# Designing a nanobody against an LTD domain-containing protein

The target is an LTD domain-containing protein from Bacteroidota.

Target sequence: MSLNLIRVKNGSTPNEEYVSLRAKSDLNLKGYAIVDRTFDDNEQVSNEFRHIYVFPSWDVKEGDYVRLYTGKSKGNKTLETETGTIFHVFFWQSDECVWNDNGNDRASLISYKFLKMVNVPAIEKK

Starting nanobody, numbered sequentially along the chain: ELQLVESGGGLVQAGGSLTVSCAASGSISSIDTMGWSRQAPGKERELVAEIDVFGTLSYADTVKGRFTISRDNAKNTLYLQMNSLKPEDTAMYYCAADGIDNPENNQYQYWGQGTQVTVSG

This is the structural model for those sequences.
Amino acid sequence: MSLNLIRVKNGSTPNEEYVSLRAKSDLNLKGYAIVDRTFDDNEQVSNEFRHIYVFPSWDVKEGDYVRLYTGKSKGNKTLETETGTIFHVFFWQSDECVWNDNGNDRASLISYKFLKMVNVPAIEKK
Amino acid sequence: ELQLVESGGGLVQAGGSLTVSCAASGSISSIDTMGWSRQAPGKERELVAEIDVFGTLSYADTVKGRFTISRDNAKNTLYLQMNSLKPEDTAMYYCAADGIDNPENNQYQYWGQGTQVTVSG
Repeated sequence: MSLNLIRVKNGSTPNEEYVSLRAKSDLNLKGYAIVDRTFDDNEQVSNEFRHIYVFPSWDVKEGDYVRLYTGKSKGNKTLETETGTIFHVFFWQSDECVWNDNGNDRASLISYKFLKMVNVPAIEKK
Repeated sequence: ELQLVESGGGLVQAGGSLTVSCAASGSISSIDTMGWSRQAPGKERELVAEIDVFGTLSYADTVKGRFTISRDNAKNTLYLQMNSLKPEDTAMYYCAADGIDNPENNQYQYWGQGTQVTVSG
């Protein structure tokens, strides 16, 4: 049971770059995220996530494609091509590219499980 | 397997117009992006125009406003309408396609044999 990461199509503008994935089974995208983890000059992964995209609750079927564009759109959507291929399309809603052109970026697909949440109180002024 | 066959090249006078075509056959449902590249003698191949699986178009700066890419999905045919042709547009024009599952970044996976366009001055 998995969501398979295929590649990042890089581009010079946010609307020209995207992450491509394929569902290997029926699944919901909730609990998956894409992260930008770059490598430093010593080939070590940075300790900072510069960008993260957390997928919303969204049902996908085995064989469907998932595409995460960096740029902006009015909403996520499911599209069918004229040949019957299904794409579930998501948008990072960024004005700037996430993936650099230098070849030292790595796109990672992660899974997560919600464990606990606590409210953060406002700071009282004065 | 996907096959691409170009046609419609020829000799045209500067300022004239020409349409080249690319017929796709085989694994049509696997296509993501299709495009036209060109190569003049002694020069590197350059991307001219492309259309993605959703119909989004992109053009090289050198052809914007003069060239129009389009696709007839009923005929599985890609077109390049070239207007206001210049001698510097003379090149072998190649149809190319990228597959949805292609793991290679930023590379066209399938190429046609090309069709020659010659613009005389």

All structures and binding effects described here are computed, not measured.

## CDR1 and the neighbouring loops

Problem: What happens when the starting nanobody, our first reference, takes I28V and D32E in CDR1 and I100V in CDR3?

Solution: Computed binding goes down. Binder D32 forms salt bridges with target R7 and R67, whereas the longer glutamate loses R7, keeping R67 and a hydrogen bond to target Y18. V28 gives up a faint contact with target T83, and V100 still lies against target Y65 and F87. The lost bridge is one plausible cause.

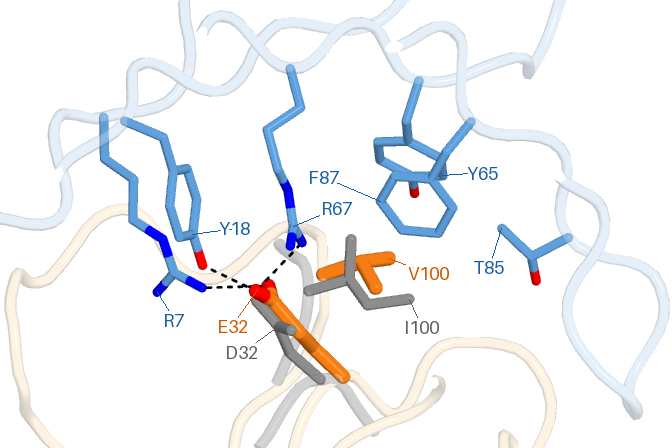
I100V and D32E, with old side chains in gray, new ones in orange, and target residues including R7, Y65, R67 and F87 in blue. Dashes in these pictures mark polar contacts in a single prediction; the text goes by what most predictions agree on, which may be fewer bonds.

Problem: How does T33I in CDR1 fare alongside F54I in CDR2?

Solution: Computed binding is about the same, so the reference stays. I33 turns a glancing contact with target K9 into packing. I54 keeps target L79 and V89 but exchanges R67 and F87 for Y69. New polar contacts appear while binder N73 loses its hydrogen bond to target E82, so gains and losses may cancel.

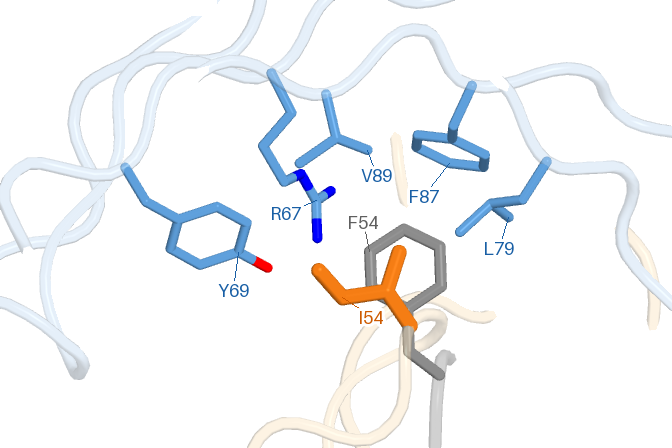
F54I among target R67, Y69, L79, F87 and V89.

Problem: What about F54N, with D101V and N105Y in CDR3?

Solution: This candidate is a far poorer predicted binder, with no reliable pose. In the reference, F54 covers a largely hydrophobic patch, D101 pairs with target R22, and N105 hydrogen-bonds to the backbone of target V8. A polar amide on that patch and the removal of a paired charge could both be costly.

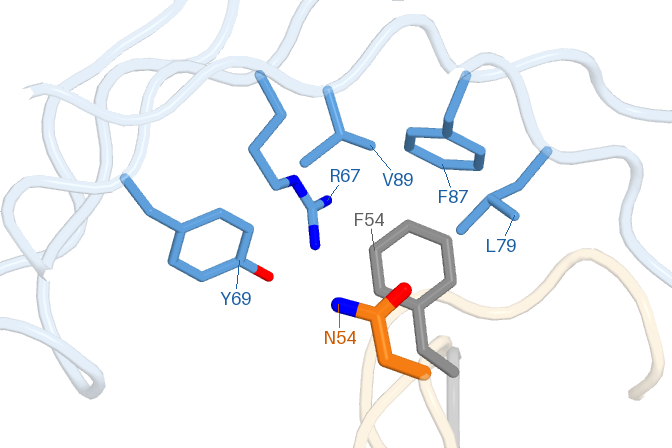
F54N laid onto the reference pose, near target Y69, L79, F87 and V89.

Problem: Suppose T33I and F54I return with P103T in CDR3. What follows?

Solution: The candidate is level with the reference by the score and is not kept. I33 again meets target K9, and I54 target Y69, L79 and V89. P103 only grazes target R7, and threonine grazes I6 and R7. Since the pair fares similarly without it, P103T appears to matter little here.

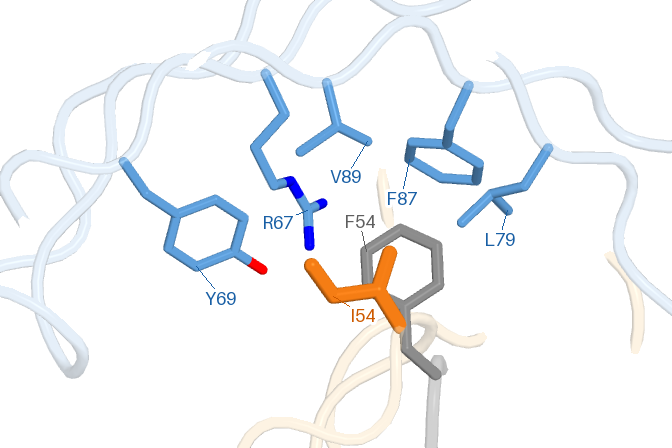
F54I beside target R67, Y69, L79, F87 and V89.

Problem: What comes of one mutation in each CDR: S29N, D52T and D98S?

Solution: Computed binding goes down sharply, and the complex cannot be modelled with confidence. In the reference, S29 brushes target T83 and T85, D52 brushes target Y69, and D98 bridges to target R7. Removing two acids opposite a basic surface may hurt, though no single mutation can be blamed.

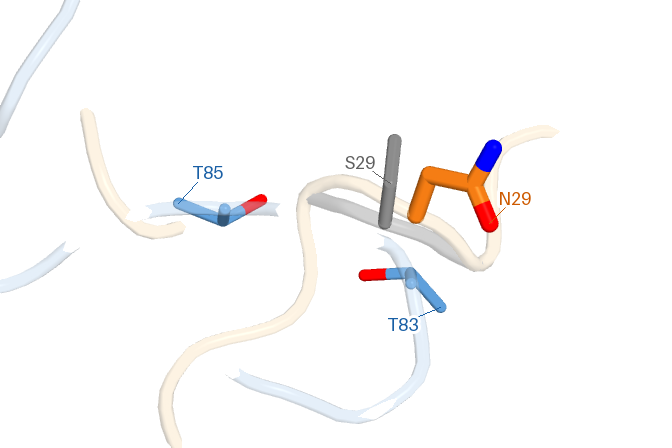
S29N beside target T83 and T85.

## CDR3, CDR2 and the target's central strands

Problem: How do two adjacent leucines in CDR3, G99L and I100L, perform?

Solution: The candidate is superior by the score and becomes the reference. L99, like the glycine, only skims target R7, and L100 rests on target Y65 and F87 as isoleucine does. These contacts do not explain the gain.

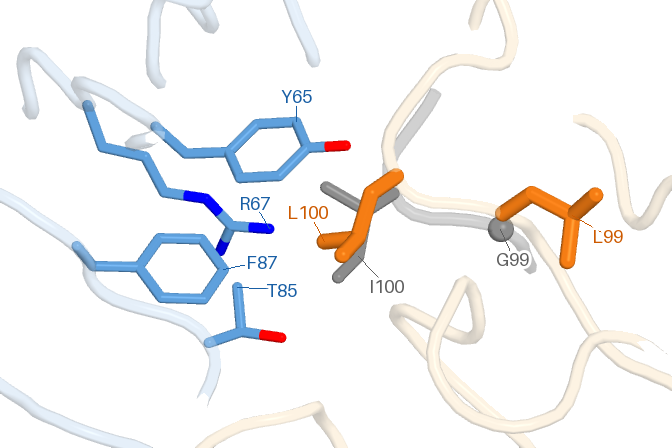
I100L and G99L near target Y65, R67, T85 and F87.

Problem: With the leucines carried forward, what do V53I and F54Y in CDR2 do together with L100D?

Solution: They give a far poorer predicted binder whose placement is uncertain. The reference's V53, F54 and L100 all lean on target F87, and respectively on target T81, L79 and Y65. Burying an aspartate in this cluster is probably unfavorable, although the bulkier CDR2 side chains may contribute.

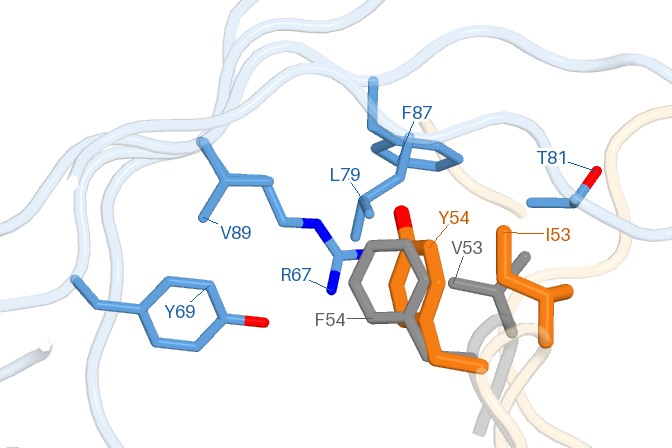
F54Y and V53I laid onto the reference pose, near target L79, T81 and F87.

Problem: What is the effect of F54I combined with N102S in CDR3?

Solution: Computed binding hardly moves, and neither mutation is kept. I54 adds target Y69 and V89 to the L79 and F87 contacts, while binder N73 and E104 lose hydrogen bonds. S102 retains the backbone hydrogen bond to target R7, a kind of contact that can survive a change of side chain.

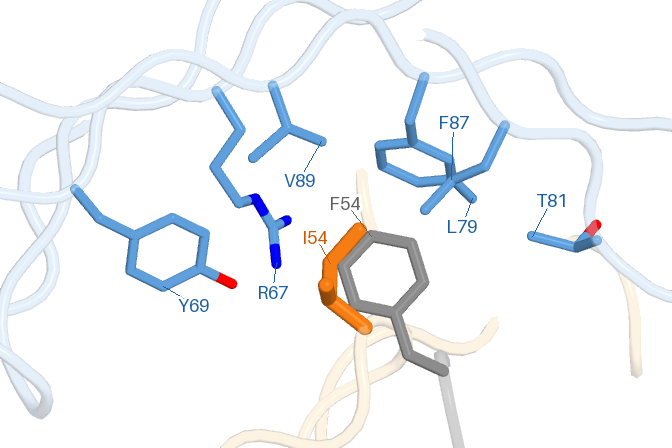
F54I with target Y69, L79, T81, F87 and V89.

Problem: How does the design respond to D98T and E104R in CDR3?

Solution: It is inferior by the score. In this reference D98 bridges to target R7 and K9, whereas threonine makes no lasting contact. Position 104 loses its backbone hydrogen bond to target R7. Binder E50 picks up target K9, but a more positive CDR3 may suit these basic residues less well.

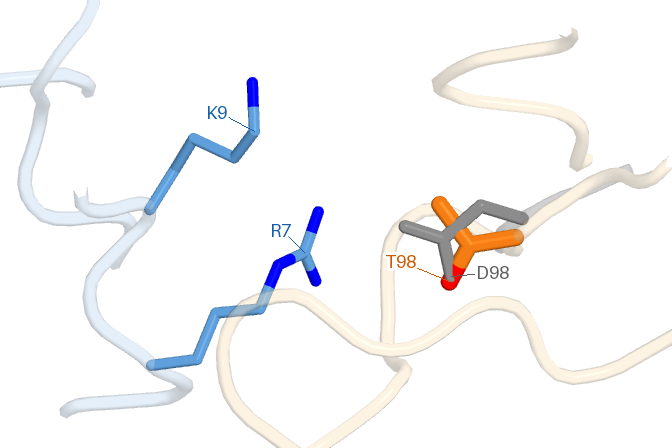
D98T beside target R7 and K9.

## CDR2 and the surface around target Y69

Problem: What if D98T comes instead with F54I and T56V in CDR2?

Solution: Computed binding goes up, and all three mutations enter the reference. V56 settles against target Y69, where T56 has no stable contact, and I54 also reaches that ring. T98 again loses its salt bridges, but binder E50 and D52 gain bridges to target K9 and R67, respectively. Valine on an aromatic ring is a plausible source of the gain, though it is not tested alone. An acid at 98 is evidently dispensable here.

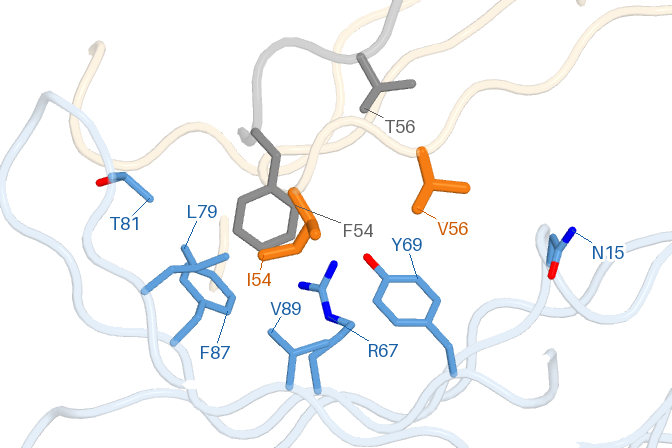
F54I and T56V near target R67, Y69, L79 and F87.

Problem: Where do T33I and I54L take this reference?

Solution: They yield a better predicted binder, and both are carried forward. I33 trades a faint touch on target Y18 for packing against target K9, whose long side chain offers a nonpolar surface. L54 keeps target Y69 and F87 but releases L79. T33I brings no net gain alongside F54I earlier, so the benefit may depend on leucine or on the changed surroundings.

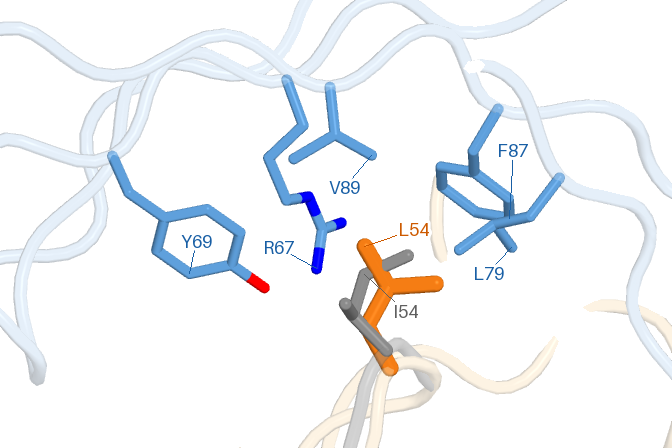
I54L among target R67, Y69, L79, F87 and V89.

Problem: What results from I33A together with V56T?

Solution: Computed binding goes down. The short alanine loses target K9. T56 still sits against target Y69 and even adds a hydrogen bond to it, so an extra polar contact does not guarantee a gain. Reduced hydrophobic contact at either position could account for the result.

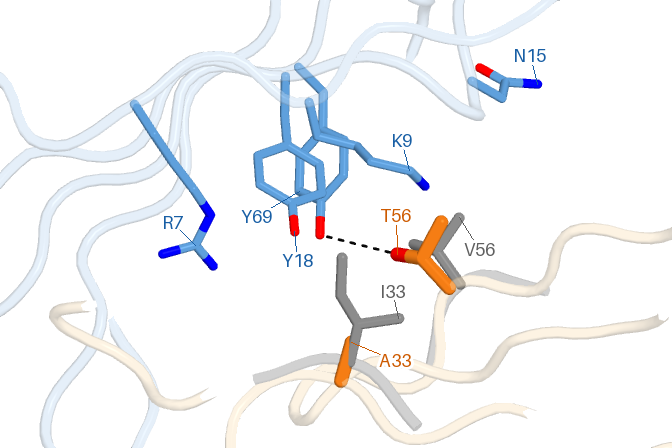
V56T and I33A near target K9, Y18 and Y69.

## The rim and the basic patch

Problem: How does L57H in CDR2 fare with N105Y and N106D in CDR3?

Solution: The candidate is a poorer predicted binder. Position 57 remains in marginal contact with target E16. Y105 spreads over target V8, K9 and N10 but lacks asparagine's hydrogen bond to the V8 backbone. D106 loses both packing on target N10 and the bond to its backbone. The two amides may suit this exposed backbone better than their replacements.

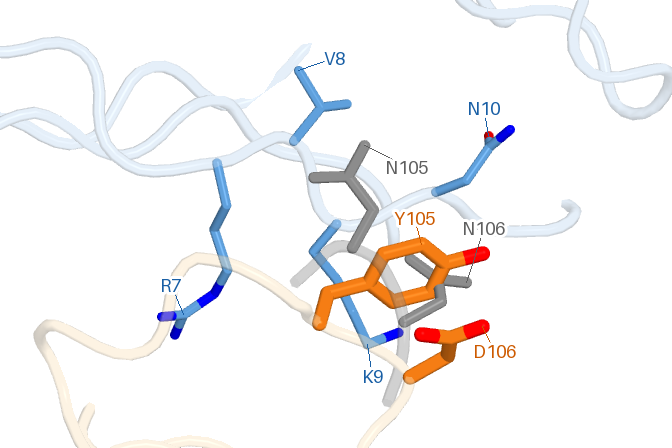
N105Y and N106D along target R7, V8, K9 and N10.

Problem: What do L57I, L100V and P103T do together?

Solution: The result is inferior by the score. V100 still meets target Y65 and F87, but binder positions 99 and 100 lose their backbone hydrogen bonds to target R7, and D101 loses its bridge to target R22. I57 and T103 shed only faint contacts. A subtle shift of CDR3 may be responsible.

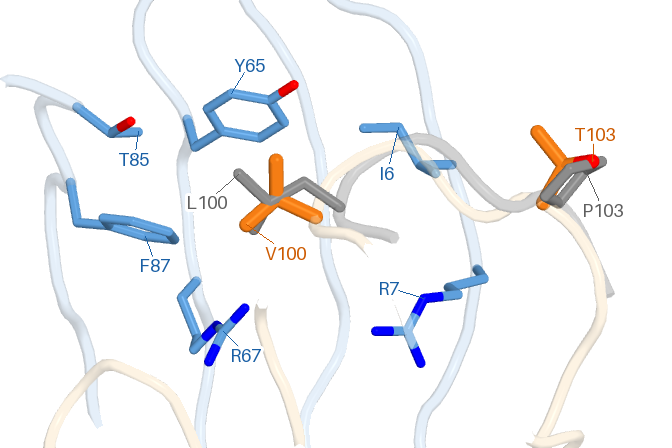
L100V and P103T near target I6, R7, Y65 and F87.

Problem: What is the outcome of D32K with V56Y?

Solution: Computed binding goes down steeply, leaving no trustworthy pose. Lysine puts a positive charge where D32 pairs with target R7 and R67, so repulsion is a likely cause. Tyrosine may also crowd target Y69 where valine fits.

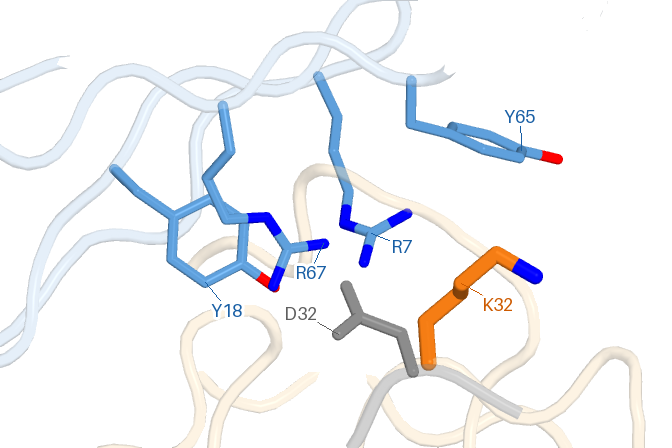
D32K laid onto the reference pose, near target R7, Y18, Y65 and R67.

## What the target wants from a binder

The best design carries T33I, F54L, T56V, D98T, G99L and I100L. It is a far better predicted binder than the start, with a confidently modelled interface.

Final sequence: ELQLVESGGGLVQAGGSLTVSCAASGSISSIDIMGWSRQAPGKERELVAEIDVLGVLSYADTVKGRFTISRDNAKNTLYLQMNSLKPEDTAMYYCAATLLDNPENNQYQYWGQGTQVTVSG

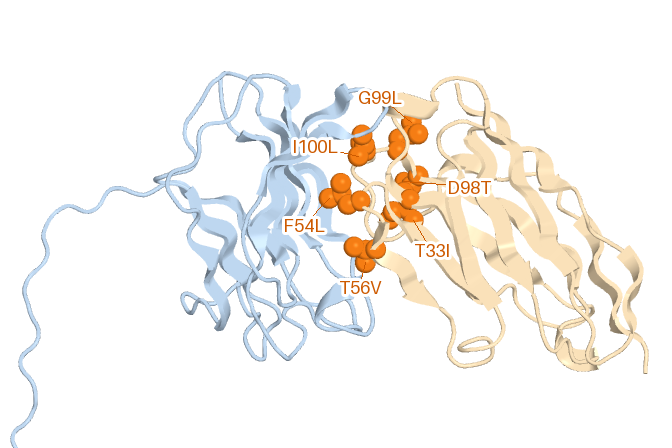
The final complex, with the target in pale blue, the binder in pale orange and side chains that differ from the start as orange spheres.

The predictions favor acids opposite the target's basic residues: binder D32 against R7 and R67, E50 against K9, D52 against R67, and D101 against R22. They also favor aliphatic side chains, with binder V53, L54, V56 and L100 covering target Y65, Y69 and F87, and binder I33 lying along target K9.

In CDR3, the favored design uses backbone hydrogen bonds from L99, L100 and N102 to target R7, while binder N105 and N106 bond to the backbone of target V8 and N10.

Because mutations come in groups, the warnings are inferences. The predictions disfavor added positive charge near target R7, polar or charged residues at binder positions 54 and 100, a longer acid at 32, smaller side chains at 33 and 100, and replacement of the asparagines at 105 and 106.